The target was a carboxypeptidase regulatory-like domain-containing protein from Planctomycetota, possibly a single domain of a larger protein. Its binding site combined strand residues with neighboring loops and offered a mix of aromatic, polar and charged side chains.

Target sequence: MTAFDRVAVLVPLALLVGCGGEFQMAPVSGVVTLDGEPLANASLYFQPQRTGADPVVGPPSIGVTDEQGRYNLRAQSSDTGAVVGEHRVSISTFESRMVDPQNSDRVEIVSEERVPPRYRSPSELTYSVSRGGADDANFDLTSG

Starting nanobody: EVQLVESGGGLVQAGGSLRLSCVASGIFIGNDALAWYRQPPGNERDWVATITPEETYYADSVKGRFTVSRDNAKNTLYLQMNSLEPEDTATYYCWDSRRLIWGQGTLVTVSS

Computed backbone of the complex, before any changes:
Amino acid sequence: MTAFDRVAVLVPLALLVGCGGEFQMAPVSGVVTLDGEPLANASLYFQPQRTGADPVVGPPSIGVTDEQGRYNLRAQSSDTGAVVGEHRVSISTFESRMVDPQNSDRVEIVSEERVPPRYRSPSELTYSVSRGGADDANFDLTSG
Amino acid sequence: EVQLVESGGGLVQAGGSLRLSCVASGIFIGNDALAWYRQPPGNERDWVATITPEETYYADSVKGRFTVSRDNAKNTLYLQMNSLEPEDTATYYCWDSRRLIWGQGTLVTVSS
Repeated sequence: MTAFDRVAVLVPLALLVGCGGEFQMAPVSGVVTLDGEPLANASLYFQPQRTGADPVVGPPSIGVTDEQGRYNLRAQSSDTGAVVGEHRVSISTFESRMVDPQNSDRVEIVSEERVPPRYRSPSELTYSVSRGGADDANFDLTSG
Repeated sequence: EVQLVESGGGLVQAGGSLRLSCVASGIFIGNDALAWYRQPPGNERDWVATITPEETYYADSVKGRFTVSRDNAKNTLYLQMNSLEPEDTATYYCWDSRRLIWGQGTLVTVSS
């Protein structure tokens, strides 16, 4: 009777996938738009927020959008996703570079900031990461 | 070639202070979120602090005692550690979010 040992019920495989040490991690991805257009090369920062009596605040997660505005969150090089729970989300497109490696005071703008201050730090954006994660963590930003 | 190199670890008595440095090469750290992690002996790597271009964040266990900062002119990330406790004993690593790279680590030992 092999059917009994379909205690493949042990297939809380989700637990195996969400392996995040002492924090519950879940995969998170989505799309960012600004005024209806995909926002490329935007950095997203998901900072876990303290909720309830839990004294431990997990690591932040980051994402960078591609040309279609898509991103995937990562917390560490070996881990994907974000800590389950509430997050404050900051988004920015600003990027600069050093012009002269011997004179670090010389910096050149590579990418202009296009995201309004209300979506940067301190951001008004929040997101609640569920145990199952999300592939639709979308942010539809507006410039005005 | 992109590298992160930590330094400044050592042996210190409880209540003391240390400043760790992480010198970056091959990237300009001013654009990246950078973090400090630590791995206590026999344990997993724990998040300590993060600095973004706009903000800093701290684990509760170090808040008020540790300060993360950077000097973009020197392409260097710092961790100032004050009021050290034996529980702060660990190998400390810096991490760059854009390149997903780690430094080699620097050992901090806090004796009672």

Residues are numbered sequentially along each chain, not by an antibody scheme. All structures and binding changes here were computed, and none was measured experimentally.

Initially, the nanobody's CDR1 lay against target E95 to M98, CDR2 near target Y45, Q47 and S121, and CDR3 by target I62 and R74 to Q76. Each step mutated the running best, which at first was this starting design.

## Step 1: F28Q and W95L

F28Q in CDR1 with W95L in CDR3 left predicted affinity about the same. Binder Q28 kept target S96 and V107 but lost R97 and M98, while L95 traded target A75 and Q76 for I62. The pose shifted, apparently accommodating the smaller side chains, and the starting design remained the running best.

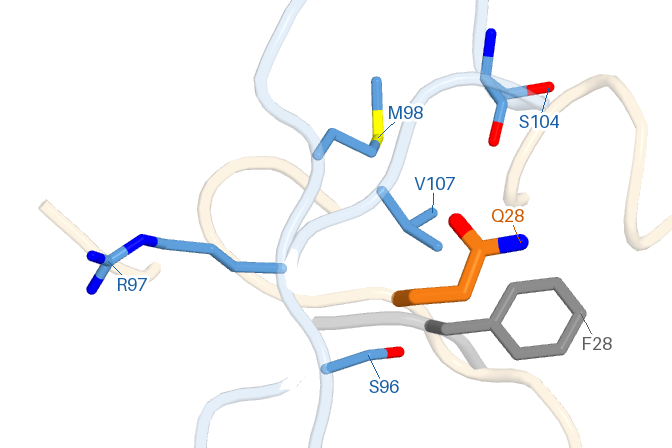
F28Q near target S96, R97, M98 and V107, with the old binder overlaid on the new pose (old side chain gray, new orange, target blue). Here and below, any dashes link polar atoms that lie close in one sampled model; the text counts only contacts that most of the models share.

## Step 2: Y57N

Y57N in CDR2 was predicted to weaken binding. The tyrosine had rested against target Q47, and with asparagine no reliable pose emerged. The ring probably supplied surface that a short amide could not.

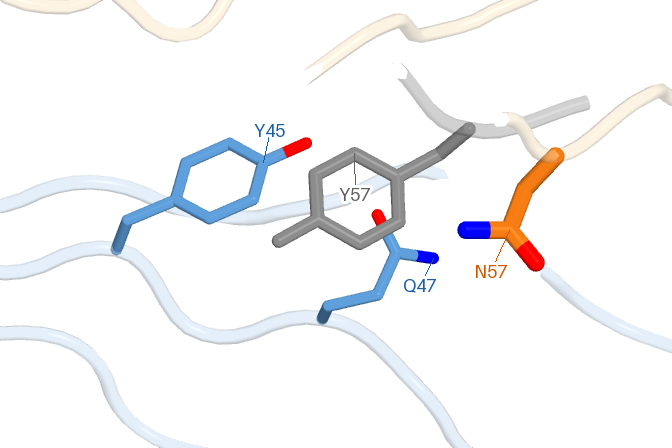
Y57N beside target Y45 and Q47.

## Step 3: N31H

N31H in CDR1 came out behind in the prediction. Binder N31 had touched target E95 and hydrogen-bonded to the side chain and backbone of S96. The variant could not be placed confidently, perhaps because a rigid ring fitted this polar spot poorly.

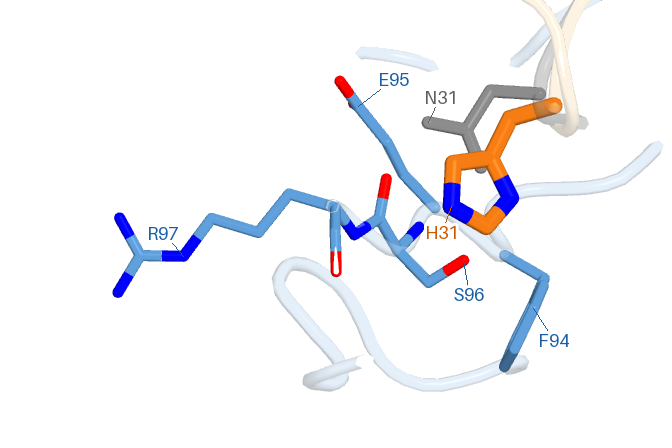
N31H near target F94, E95 and S96, overlaid on the earlier pose.

## Step 4: N31E and T52Y

With N31E and the CDR2 mutation T52Y, predicted affinity was much higher. Binder E31 kept a hydrogen bond to target S96, lost the backbone bond and met F94 instead of E95. Where T52 had touched only target Y45, Y52 also reached Q47 and hydrogen-bonded to it, and binder Y57 gained a bond to target Q49.

Tyrosine's ring and hydroxyl plausibly suited this aromatic and polar patch, though neither mutation was tested alone. Both entered the running best.

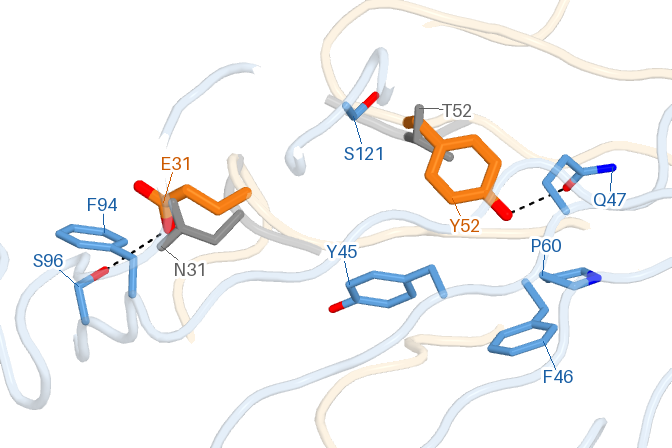
N31E and T52Y among target Y45, Q47, F94 and S96, with the old binder overlaid on the new pose.

## Step 5: P53M and Y57R

The CDR2 pair P53M and Y57R scored far below the running best. Binder M53 made fuller contact with target S121. R57 kept target Q47 and bonded to the P48 backbone, but lost V57 and Q49. Binder Y52 also let go of Q47, suggesting that the disruption spread along the loop.

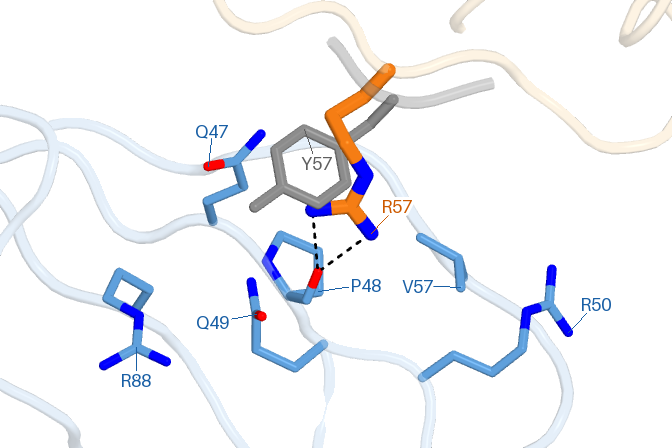
Y57R near target Q47, P48, Q49 and V57.

## Step 6: Y52W and E54K

The predicted effect of Y52W with E54K, both in CDR2, was strongly negative. Binder W52 retained the tyrosine's contacts and added target R88, S90 and S121, while K54 lost target P122. The pose shifted and binder E31 lost its bond to target S96, so extra local contact may have cost fit elsewhere.

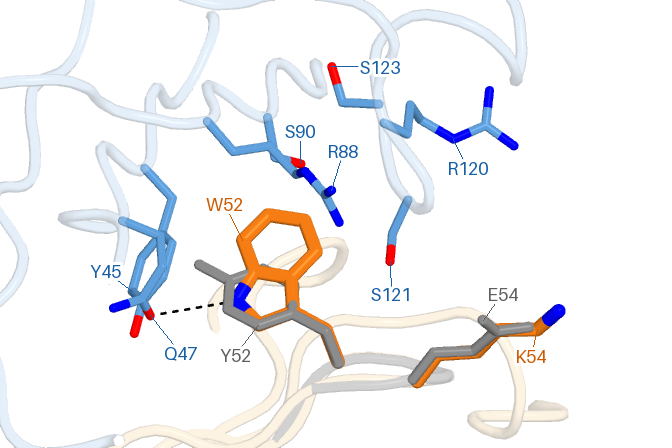
Y52W and E54K near target Y45, Q47, R88 and S121, with the old binder overlaid on the new pose.

## Step 7: F28A and Y52T

F28A with the reversion Y52T fell far behind in the prediction. These mutations removed the rings touching target V107 and target Y45 and Q47, respectively. No dependable pose was found, and the loss could not be assigned to either one.

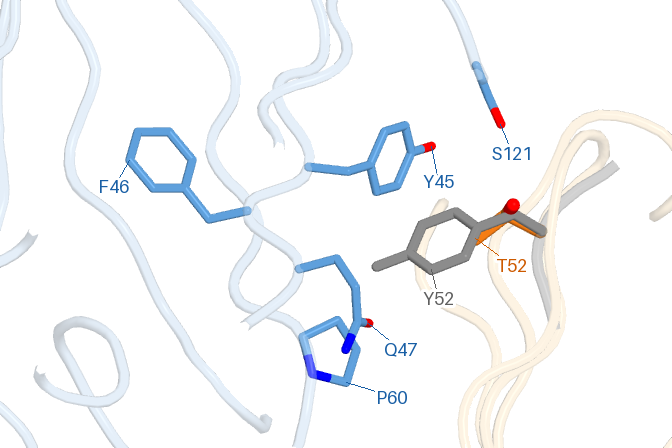
Y52T near target Y45 and Q47, overlaid on the earlier pose.

## Step 8: T50S

T50S in CDR2 was predicted to weaken binding greatly. Binder T50 had lain against target P60, whereas serine hydrogen-bonded to target Y45 instead. The pose moved, and binder E31 lost its bond to target S96. Threonine's methyl group probably helped seat the loop against the proline.

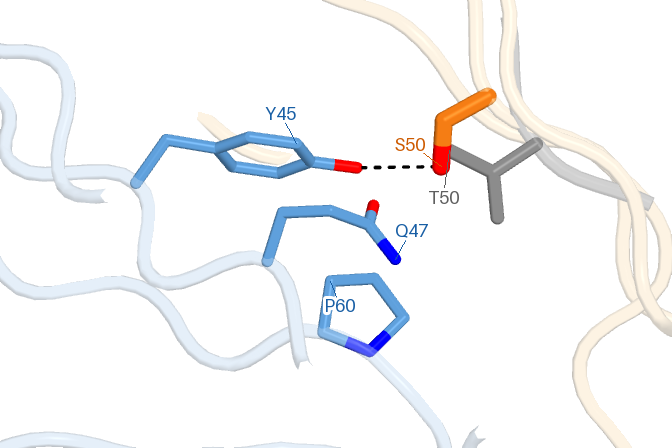
T50S beside target Y45 and P60.

## Step 9: A33T and Y57R

Predicted affinity was much lower with A33T in CDR1 and Y57R. Binder A33 had sat against target Y45, and Y57 had spanned target Q47, Q49 and V57. Crowding by threonine or loss of the ring could have been responsible, but the pose was too uncertain to tell.

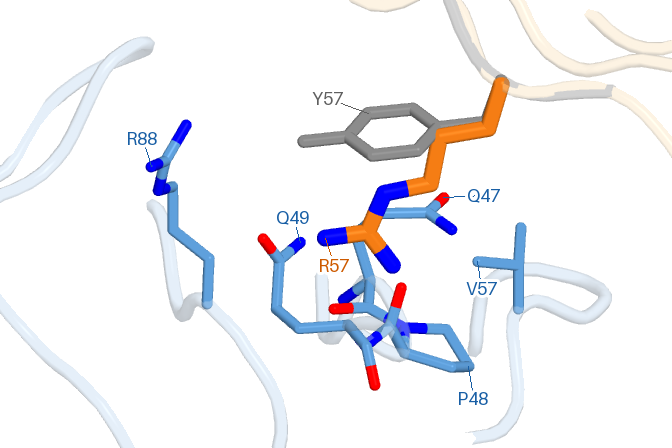
Y57R near target Q47, Q49 and V57, overlaid on the earlier pose.

## Step 10: L100D

L100D in CDR3 came out ahead in the prediction. Leucine had simply touched target R74. Aspartate added a salt bridge to it and a hydrogen bond to the target S77 backbone, and binder S97 gained a backbone bond with R74. A short acid evidently suited this positive, polar spot, and D100 joined the running best.

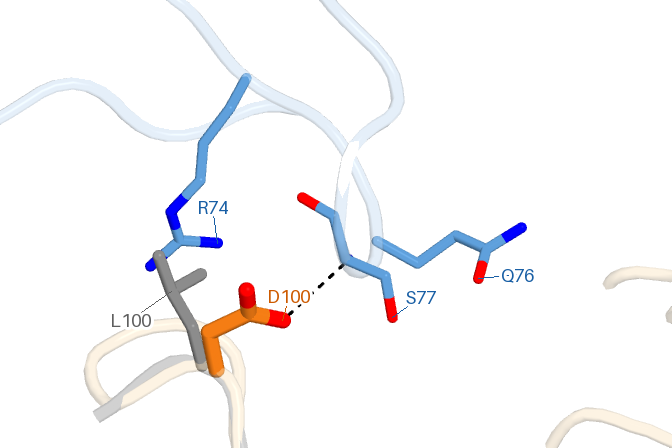
L100D beside target R74, Q76 and S77.

## Step 11: T50Q and Y52W

T50Q with Y52W had a large negative predicted effect. Binder Q50 still touched target P60, but W52 exchanged target Q47 for S90, and binder Y57 lost its bond to target Q49. The bulkier pair seemed to disturb the hydrogen bonds that the tyrosines had made.

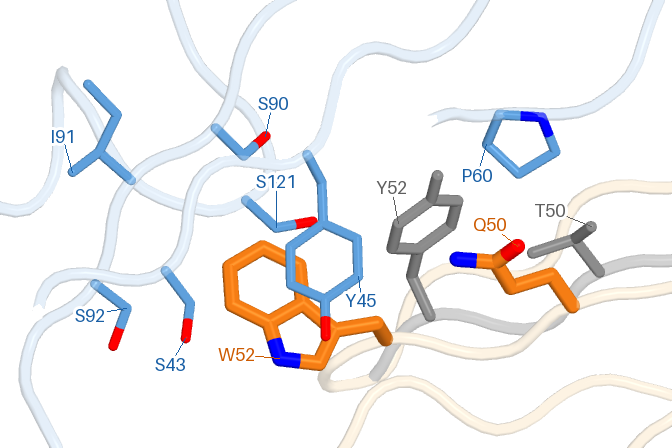
Y52W and T50Q near target Y45, P60 and S90.

## Step 12: Y57N and D100E

Y57N with D100E scored well below the running best. Binder N57 kept target V57 and bonded to the P48 backbone, but gave up Q47 and Q49. E100 preserved the salt bridge to target R74 yet lost S77. Since Y57N had already fared poorly alone, the longer acid's share was unclear.

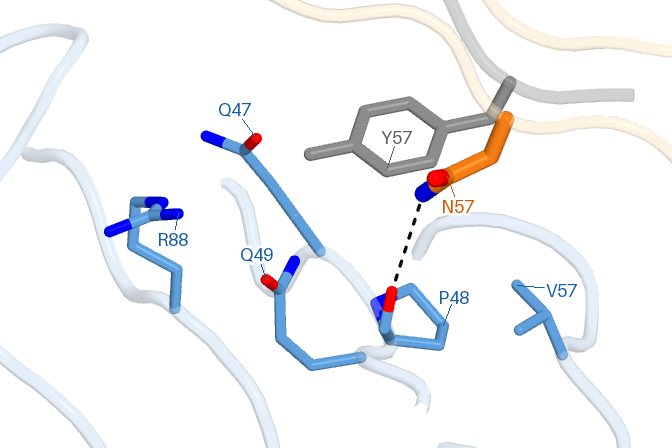
Y57N near target Q47, P48, Q49 and V57.

## Step 13: I27S and D100Y

I27S in CDR1 with D100Y was predicted to weaken binding sharply. Binder I27 had only grazed target M98, and serine found no stable partner. Y100 left target R74 and S77 for S43 in a different pose, consistent with the acid having anchored CDR3.

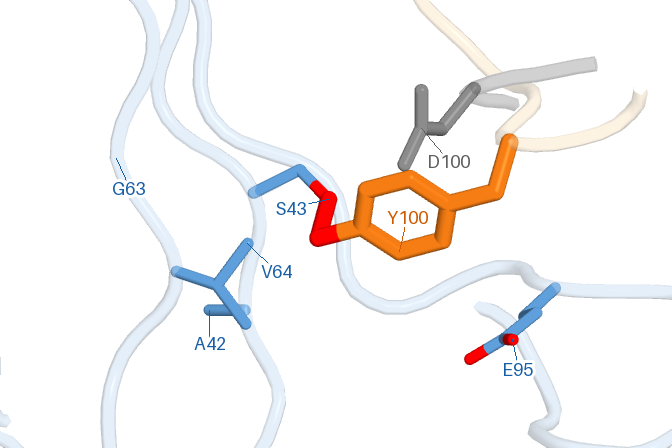
D100Y near target A42, S43 and G63, with the old binder overlaid on the new pose.

## Step 14: F28K and E54K

F28K with E54K scored above the running best. Binder K28 kept the contact with target V107 and added a salt bridge to D105, while K54 touched target P122 as glutamate had. Framework N72 and N75 gained contact with target S104.

Lysine's hydrocarbon stem and charged tip plausibly suited a valine beside an aspartate, although neither mutation was isolated. Both were carried forward.

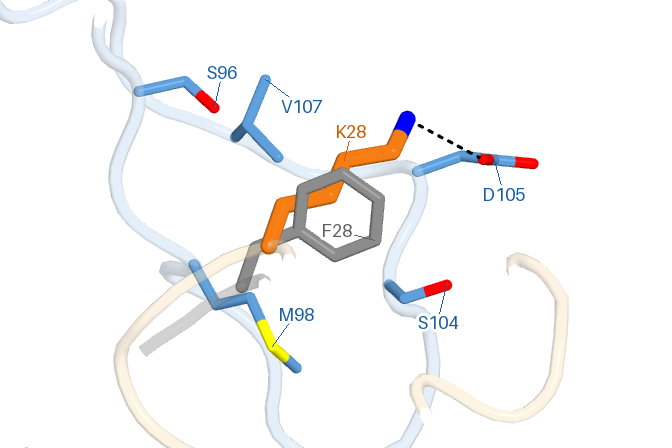
F28K beside target S104, D105 and V107.

## Step 15: P53I and R98N

Predicted affinity was far lower after P53I in CDR2 and R98N in CDR3. Binder I53 pressed closer to target S121. R98 had salt-bridged target E95 and contacted S43, I62 and R74, but N98 made only a backbone bond with S43. The pose shifted and binder Y52 lost target Q47, so either loop may have contributed.

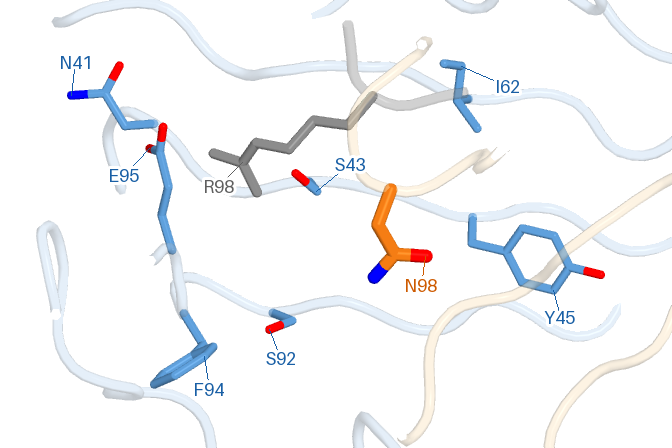
R98N near target S43, I62 and E95.

## Step 16: K28T and Y52A

K28T with Y52A came out far behind in the prediction. Binder T28 gained hydrogen bonds to target S96 and contact with R97 and M98, but lost the D105 salt bridge. A52 kept target Y45 and lost Q47. The new contacts apparently could not replace the old ones.

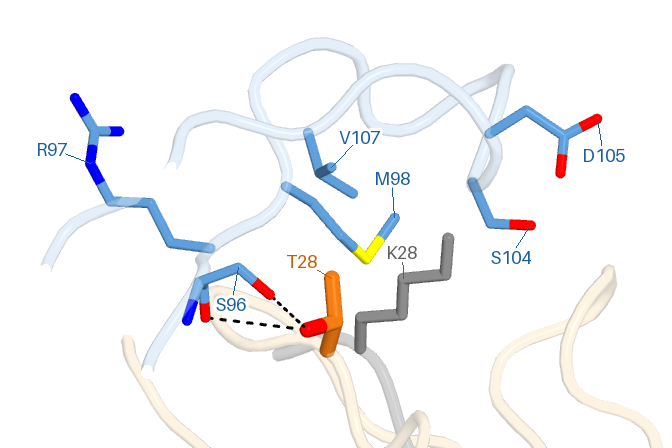
K28T near target S96, M98, D105 and V107.

## The resulting design

The overall best came from step 14 and carried F28K, N31E, T52Y, E54K and L100D. It scored far above the start, with a confidently predicted interface.

Final nanobody: EVQLVESGGGLVQAGGSLRLSCVASGIKIGEDALAWYRQPPGNERDWVATIYPKETYYADSVKGRFTVSRDNAKNTLYLQMNSLEPEDTATYYCWDSRRDIWGQGTLVTVSS

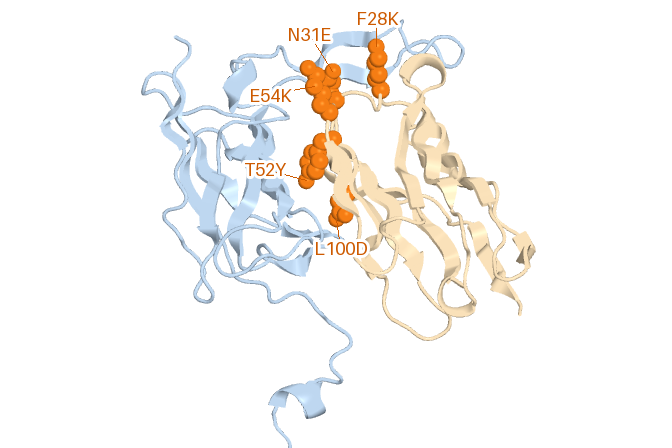
The final complex, with the target pale blue, the binder pale orange and mutated side chains as orange spheres.

## What this target wants

The predictions favored tyrosines at binder positions 52 and 57, covering target Y45, Q47 and V57 and hydrogen-bonding to Q47 and Q49. Beside them, they favored threonine at 50 against target P60, with alanine retained at 33 against Y45.

Around this center, they favored complementary charges: binder D100 by target R74 and the S77 backbone, K28 by target D105 and V107, and R98 by target E95. Binder E31 by target F94 and K54 by target P122 were also part of the best design. Of the adopted mutations, only L100D was tested alone.

The predictions disfavored histidine at 31, serine at 50 and asparagine at 57. Every variant that replaced either tyrosine or binder P53 also fell behind, though mostly in pairs of mutations. Added contacts were no guarantee of higher predicted affinity, particularly when existing hydrogen bonds were lost.